Computational notebook: a three-helix-face minibinder against a Pseudomonas response regulator

The target was a response regulator from Pseudomonas, a bacterial signalling protein; the chain used may be only one domain of it. The binder was a minibinder of 84 residues. Substitutions were tried one at a time, each on the best design so far, and a substitution was kept only if it was predicted to improve that design. All structures and outcomes here were computed, not measured: each effect is a structure prediction model's judgement of the interface, and no experiment has confirmed any of them.

Target sequence: MINRHSLDDDELEALRDITPLIARKPVILVVDDDRAALARLRRLVEGAGMRCVTASSASEALRRILRDEAALDLLVSGLGLEPDGPGLAFIRELNRTGTFLPIIVLSAPMPLGESHLEPPLNVLDFLPKPVDPMLFVSALSRSF

Starting design: SGEERYQEARATLQEALKDPDLNIEELFEIIKELFRKNGASDKFGETVISMIKENVKNVENPKRQDLIGIHIFLKALGALLAKQ

A model of the two together, with the target as the first chain:
């Protein structure tokens, strides 16, 4: 194959299509089944200058990711990680989808060593609950 | 098909991420090859890699750098394949 050293029309159109998606404010999907927690986390995300979308369940979050992964930049999951709980089930299902969406997990302060499941490679951080607003905003800011 | 080629690229990147020490420079080489396999010019690949570098310049965590790079790459590849 002869490699071109200039952009053709299809390539110029592709770049035009993606440039706004890359240049926009980061879009953070926050999932937690506690609506008061969602409201607090949304305020922290928006206060950090980012856009926030919320989901109140794992299934709602999964539908949003599967429908429009390219519209999202980071997932924050506040679902619990207890054995057989919704948080671990959600993480396992995300692994099955093969998403590359980076993940921050908000977890109770307990070790995960009792689980035989390793976190998926795209889980970047575990932040303990109760969530320290400064540590959370710092983790968001370091991501972008 | 375009969808099949897109899914093959995703599978290649999933396999690459199994190396926990993958750095961004190694990812760029994989991305260049994936673009070549899909008919992109060298200039297109260089432009996308420049976009990735700009978006990870303040990111300290190497794994996050890789995930941002993959995210941008997949947007670019999907858009290119949709034009073909």

In the starting model, the binder met the target mainly through its helices 1, 3 and 4. On helix 1, Arg10 formed a salt bridge with the target's Glu69, while Leu13, Gln14 and Leu17 lay against the target's Phe100. Helix 3 and the loop before it ran along the target's N-terminal segment: Ser41 and Asp42 sat near Asn3 and Arg4, Lys43 covered His5 to Leu7, and Phe44 was set among Leu7, Glu11, Ala14 and Leu15. Helix 4 was the longest contact surface. Its Leu67, Ile70 and Leu74 reached Phe100, its Lys63 and Arg64 touched the loop around Leu124, and Lys83 paired with the acidic Glu13 and Asp17.

1. Relative to the best design so far, which was still the starting design, L74M was predicted to make the interaction neither stronger nor weaker. Binder Leu74, on helix 4, rested against the target's Phe100, and Met74 did the same. One flexible nonpolar side chain had replaced another of similar size, which probably explains the level result. Small shifts appeared elsewhere, including the loss of Leu67's contact with Phe100, but they brought no predicted net change. Leu74 was retained.

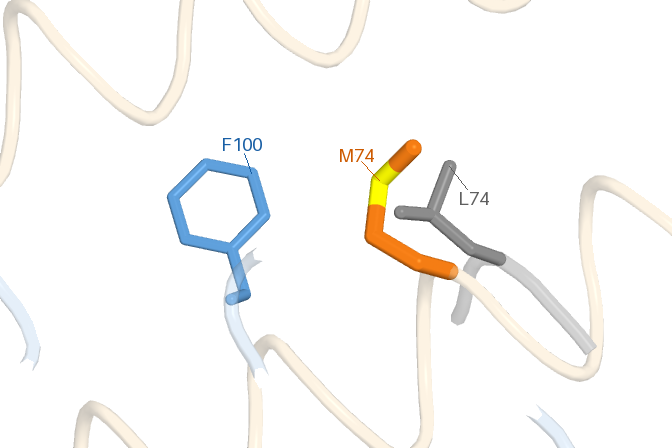
Close-up of L74M, with the old side chain in gray, the new one in orange and the target's Phe100 in blue. In every panel, a dashed line is a polar contact in that particular model; some don't hold up in repeat predictions, and the text doesn't count them.

2. The complex formed by the target and the binder bearing R64M was likely tighter than with the best design so far. Arg64, on helix 4, had lain against the target's Leu124 and Ser143. Met64 kept both contacts and added Pro102 and Phe144. The gain plausibly came from exchanging a charged side chain for a nonpolar one on a largely nonpolar patch. Lys83 lost its contact with Ala14 in the same model. R64M was carried forward.

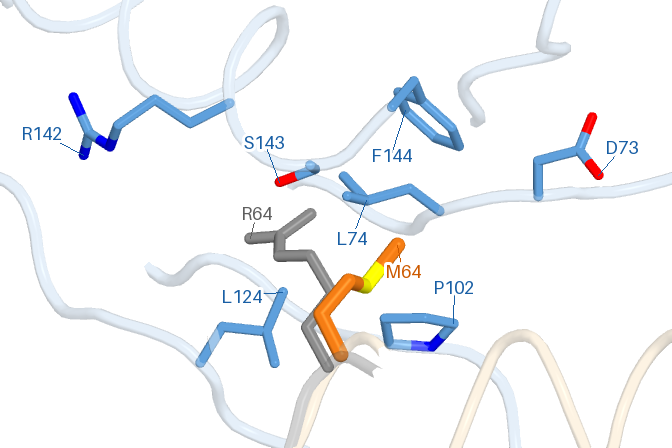
Close-up of R64M, with the target's Asp73, Leu74, Pro102, Leu124, Arg142, Ser143 and Phe144 drawn.

3. Our model suggested that K63L enhanced recognition of the target. Position 63 neighbours Met64 on helix 4. In the best design so far, Lys63 touched only the target's Leu124; Leu63 held that contact and added Asn122. Nearby, the binder's His71 moved from the target's Ala70 to Phe100, where it also gained a hydrogen bond to the backbone. A nonpolar side chain probably suited Leu124 better than a charged one, though the shift of His71 may have contributed. K63L was kept alongside R64M.

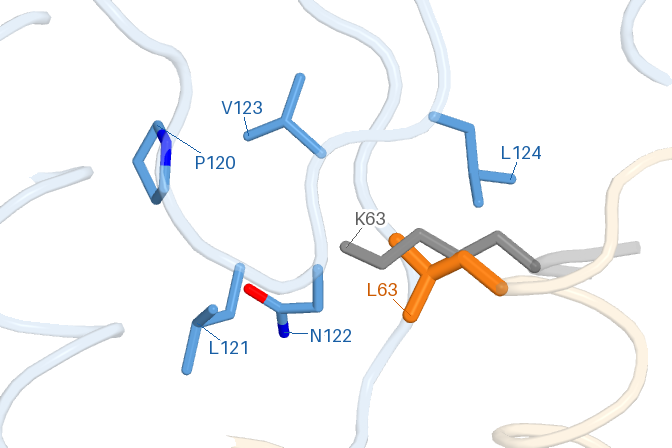
Close-up of K63L, with the target's Pro120, Leu121, Asn122, Val123 and Leu124 drawn.

4. Predicted binding of this binder to the target, given E8A, stayed level. Glu8, on helix 1, had no steady contact with the target, and neither did Ala8. The substitution removed a negative charge away from the interface, so little effect would be expected. The model did lose a hydrogen bond from Lys75 to the backbone of the target's Ala70, without a predicted cost. Glu8 stayed in place.

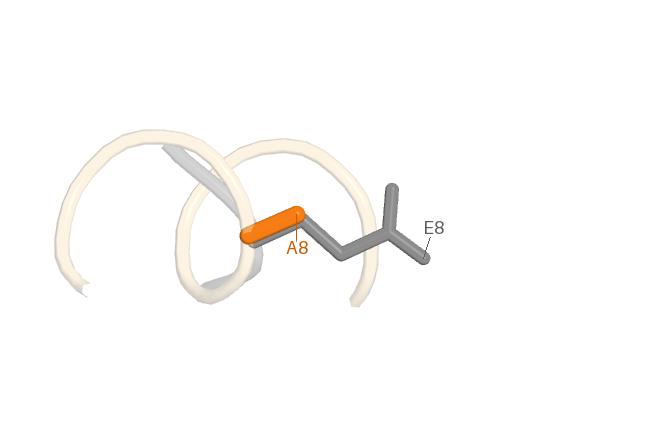
Close-up of E8A, where no target residue is close enough to be drawn.

5. Relative to the best design so far, A40E was predicted to make the interaction weaker. Ala40 sat in the loop before helix 3, only just within reach of the target's Glu11. Glu40 put a second negative charge close to that residue, and repulsion between the two is the likely reason for the loss. His71, farther along the binder, also gave up its hydrogen bond to the backbone of Phe100. The mutant was set aside.

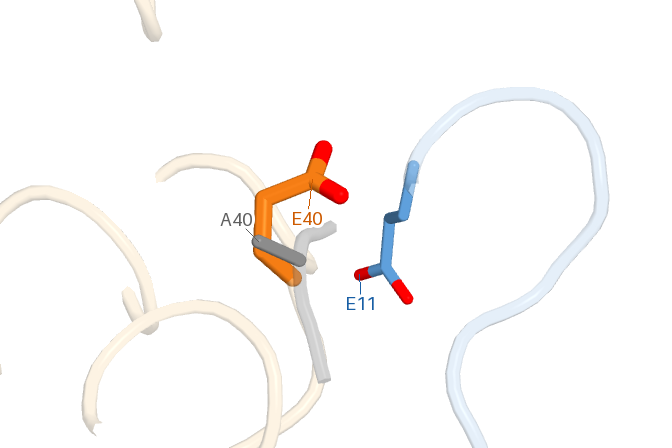
Close-up of A40E, with the target's Glu11 drawn.

6. The complex formed by the target and the binder bearing K83E was likely much looser than with the best design so far. Lys83, near the end of helix 4, made salt bridges with the target's Glu13 and Asp17 and also touched Asp10. Glu83 stayed beside the same three acidic residues, but with a matching negative charge. Attraction had probably become repulsion. His71 also left Phe100 for Ala70 and Asp73 of the target. Lys83 was retained.

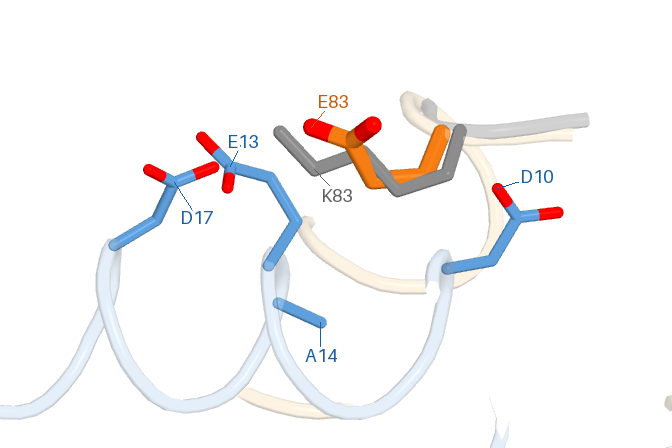
Close-up of K83E, with the target's Asp10, Glu13, Ala14 and Asp17 drawn.

7. Our model suggested that A79L hindered recognition of the target. Ala79, on helix 4, touched the target's Ala14. Leu79 touched Ala14, Asp17 and Ile18, so the mutant made more contacts at this position yet was predicted to bind less well. The larger side chain may have been too bulky for the space: elsewhere, Gln14 lost its contact with Gly98, and His71 moved away from Phe100. Ala79 remained.

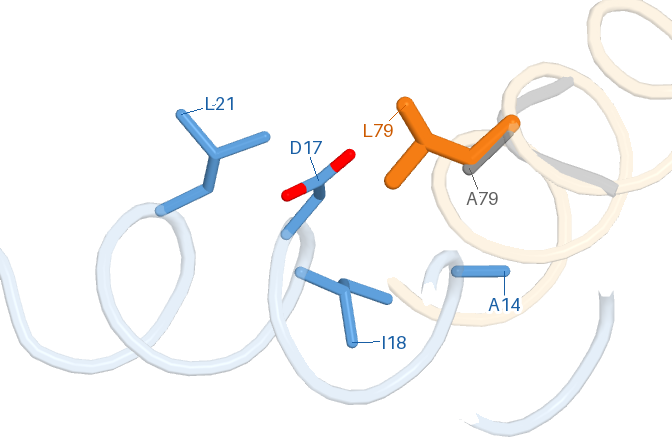
Close-up of A79L, with the target's Ala14, Asp17, Ile18 and Leu21 drawn.

8. Predicted binding of this binder to the target, given H71K, stayed level. His71, in the middle of helix 4, contacted the target's Phe100 and Leu101 and hydrogen-bonded to the backbone of Phe100. Lys71 turned to other partners: it formed a salt bridge with Asp73 and hydrogen bonds to the backbone of Ala70 and Leu72, but also came close to the positive charge of Arg24. Gains and losses may have offset each other. The histidine was kept.

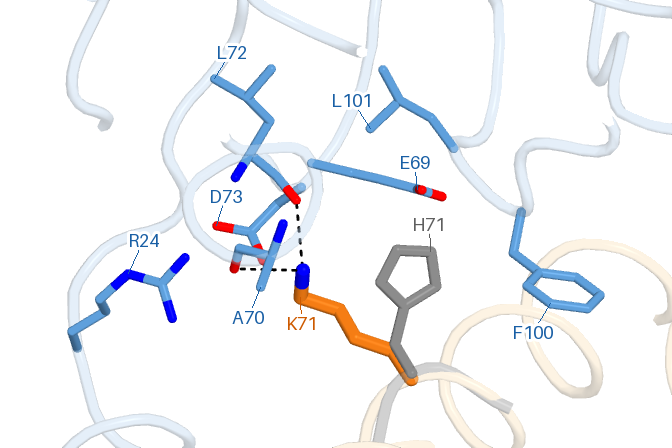
Close-up of H71K, with the target's Arg24, Glu69, Ala70, Leu72, Asp73, Phe100 and Leu101 drawn.

9. Relative to the best design so far, G2K was predicted to make the interaction neither stronger nor weaker. Gly2 lay at the start of helix 1, without a steady target contact, and Lys2 found none either. A positive charge placed this far from the target's surface had, as far as the model showed, nothing to act on. Gly2 stayed.

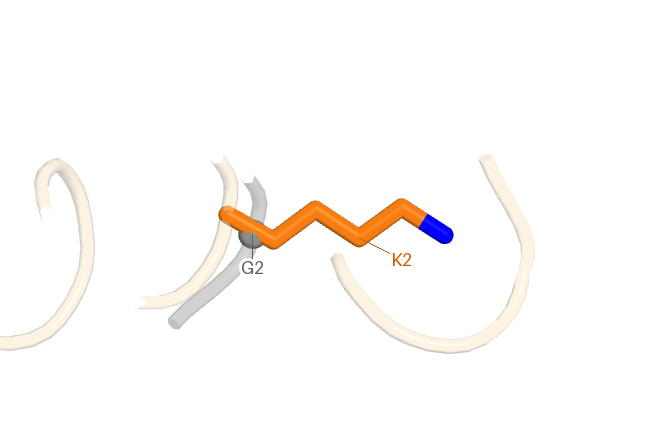
Close-up of G2K, where no target residue is close enough to be drawn.

10. The complex formed by the target and the binder bearing K43A was likely no different from the best design so far. Lys43, at the start of helix 3, lay over the target's His5, Ser6 and Leu7. Ala43 touched the same three residues despite its much shorter side chain. The lysine's charge had no listed partner on the target, so its removal probably cost little. Lys43 was left as it was.

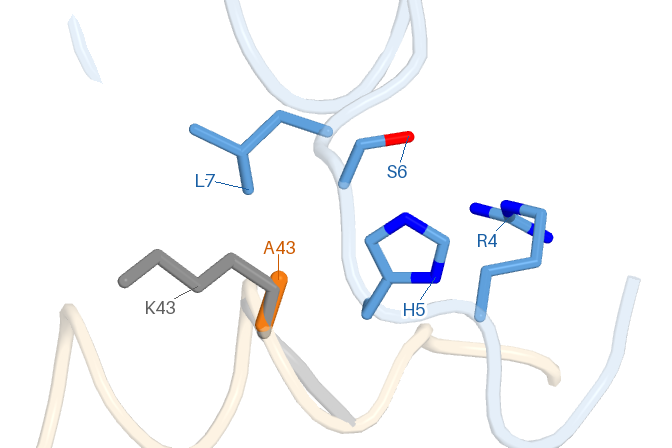
Close-up of K43A, with the target's Arg4, His5, Ser6 and Leu7 drawn.

11. Our model suggested that D42F did not affect recognition of the target. Asp42, just before Lys43, hydrogen-bonded to the target's Asn3, paired backbone to backbone with Arg4 and touched His5. Phe42 had no steady contact with the target at all. The contacts alone do not explain why losing these interactions was predicted to cost nothing; perhaps they contributed little to begin with. The mutant was not carried forward.

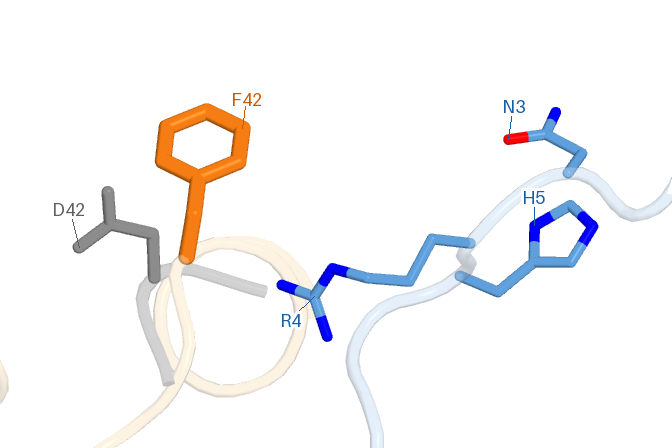
Close-up of D42F, with the target's Asn3, Arg4 and His5 drawn.

12. Predicted binding of this binder to the target, given L63Q, dropped. This substitution returned to position 63, where leucine had replaced lysine. Leu63 lay against the target's Asn122 and Leu124. Gln63 kept Leu124, lost Asn122 and gained a hydrogen bond to the backbone of Leu121. His71 also left Phe100 for Ala70 and Asp73. The new hydrogen bond apparently did not repay the loss of a nonpolar side chain, in keeping with the earlier result for lysine. Leu63 was retained.

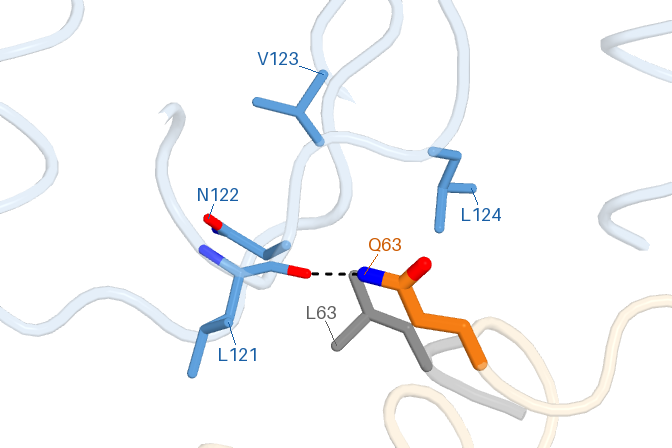
Close-up of L63Q, with the target's Leu121, Asn122, Val123 and Leu124 drawn.

13. Relative to the best design so far, L67E was predicted to make the interaction much weaker. Leu67, on helix 4, was in contact with the target's Phe100, Pro102 and Asn122. Glu67 still touched Pro102 and Asn122 but lost Phe100. A charged side chain is a poor match for an aromatic ring and a proline, which probably accounts for much of the damage. A new salt bridge between Lys75 and the target's Asp73 did not make up for it. Leu67 stayed.

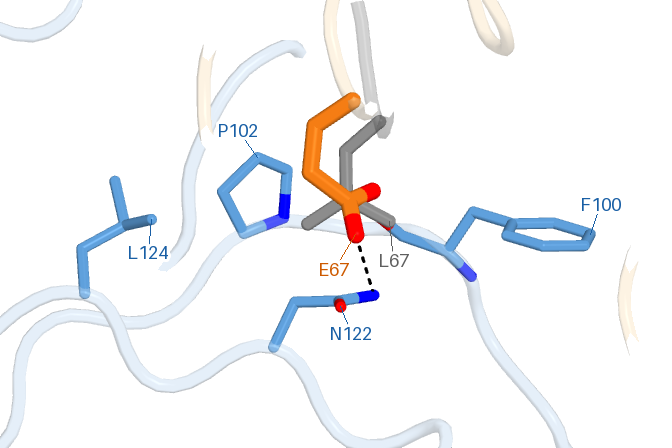
Close-up of L67E, with the target's Phe100, Pro102, Asn122 and Leu124 drawn.

14. The complex formed by the target and the binder bearing L67S was likely much looser than with the best design so far. Here the same leucine gave way to a small, uncharged polar residue. Ser67 hydrogen-bonded to the backbone of Phe100 and touched Pro102, but its contacts with the Phe100 side chain and Asn122 were gone. Leu63 also lost Leu124. Since serine carries no charge, the lost nonpolar bulk was probably costly in itself. Leucine was kept again.

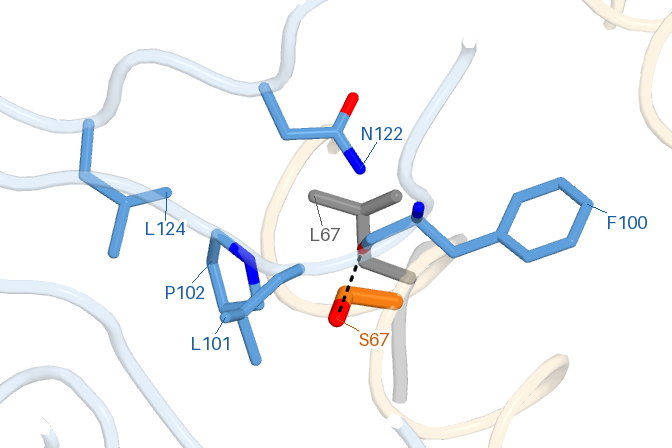
Close-up of L67S, with the target's Phe100, Leu101, Pro102, Asn122 and Leu124 drawn.

15. Our model suggested that L13F hindered recognition of the target. Leu13, on helix 1, rested on the target's Phe100, and Phe13 did too, so the direct contact does not explain the result. The larger, rigid ring may have fitted less well among its neighbours: Gln14 lost its contact with Gly98, and His71 lost its hydrogen bond to the backbone of Phe100. Leu13 was retained.

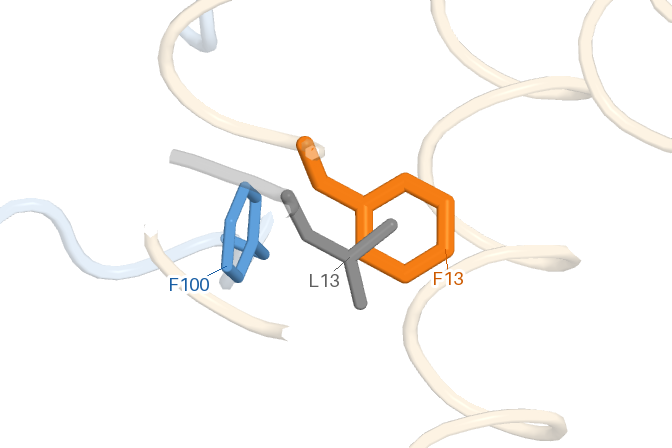
Close-up of L13F, with the target's Phe100 drawn.

16. Predicted binding of this binder to the target, given L80M, stayed level. Leu80, late in helix 4, touched the target's Glu11. Met80 made only marginal contact with Glu11 and Ala14. Both side chains are nonpolar and similar in size, so a small effect was plausible. The leucine remained.

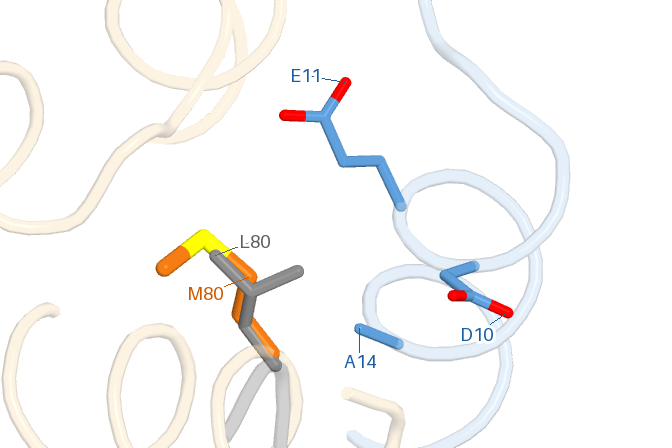
Close-up of L80M, with the target's Asp10, Glu11 and Ala14 drawn.

17. Relative to the best design so far, K43E was predicted to make the interaction neither stronger nor weaker. Glu43 kept Ser6 and Leu7 of the target but lost His5, and nearby Ser41 and Asp42 lost their contacts with Arg4. Even a reversal of charge was tolerated here, as the removal of charge had been in K43A, which suggests that charge at this position matters little. Lys43 was kept.

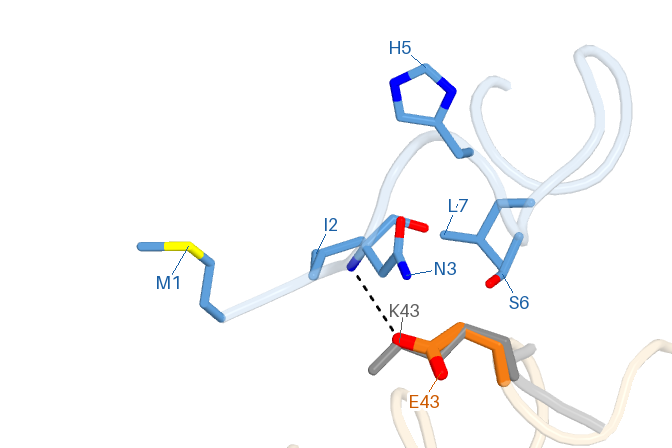
Close-up of K43E, with the target's Met1, Ile2, Asn3, His5, Ser6 and Leu7 drawn.

18. The complex formed by the target and the binder bearing R10N was likely much looser than with the best design so far. Arg10, on helix 1, combined a salt bridge to the target's Glu69 with a contact on Phe100. Asn10 still touched Phe100 but could not form the salt bridge, being shorter and uncharged. That lost charge pairing is the likeliest reason for the drop. Arg10 stayed.

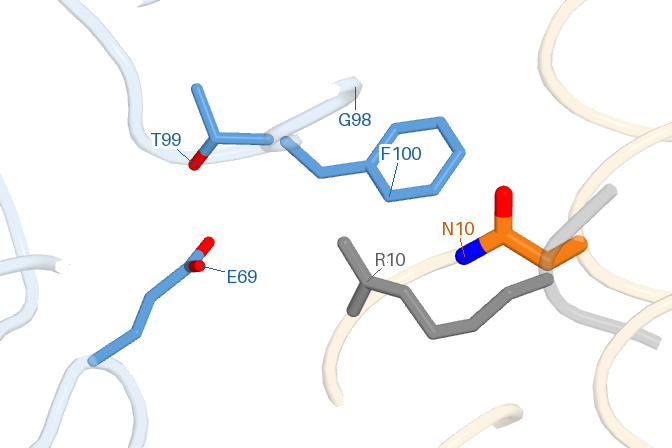
Close-up of R10N, with the target's Glu69, Gly98, Thr99 and Phe100 drawn.

The best design overall was therefore the starting design with two substitutions, R64M and K63L. It was predicted to bind far better than the starting design.

Final design: SGEERYQEARATLQEALKDPDLNIEELFEIIKELFRKNGASDKFGETVISMIKENVKNVENPLMQDLIGIHIFLKALGALLAKQ

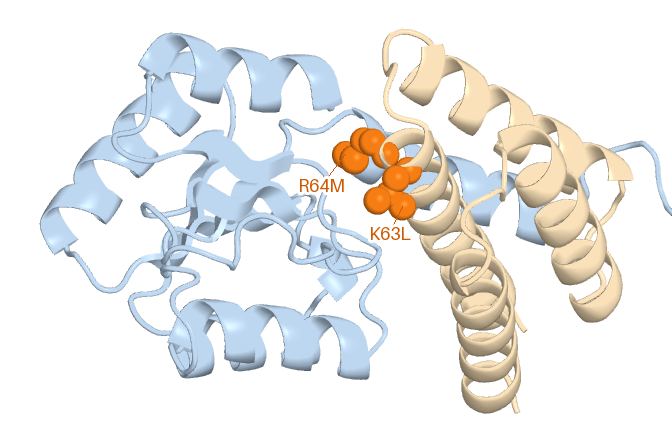
The whole final complex, with the target in pale blue, the binder in pale orange and the side chains that differ from the start as orange spheres.

What this target wants from a binder, as far as the predictions go, is a nonpolar centre flanked by well-placed positive charges. The centre is the target's Phe100 with neighbouring Pro102. Binder position 67 needs a nonpolar side chain there, since both glutamate and serine were predicted to be very costly. Position 13 favoured leucine over the larger phenylalanine, while position 74 accepted either leucine or methionine.

Around the target's Leu124, the predictions favored nonpolar side chains: methionine over arginine at position 64, and leucine over both lysine and glutamine at position 63. Forming a hydrogen bond at position 63 did not compensate for losing the leucine.

Charge mattered where the target offered an opposite partner. Arg10 should be kept for Glu69, and Lys83 for Glu13 and Asp17. Negative charge is best avoided at position 83 and at position 40, which faces Glu11. Position 79 favoured small alanine over leucine, a reminder that more contacts do not guarantee a better predicted interface.

Other positions gave more freedom. Substitutions at 42, 43, 71 and 80 were predicted to change little, although their contacts shifted, and those at 2 and 8 lay away from the target. These sites could be varied for other purposes, with the caution that each was tested by only one or two substitutions, and only in a model.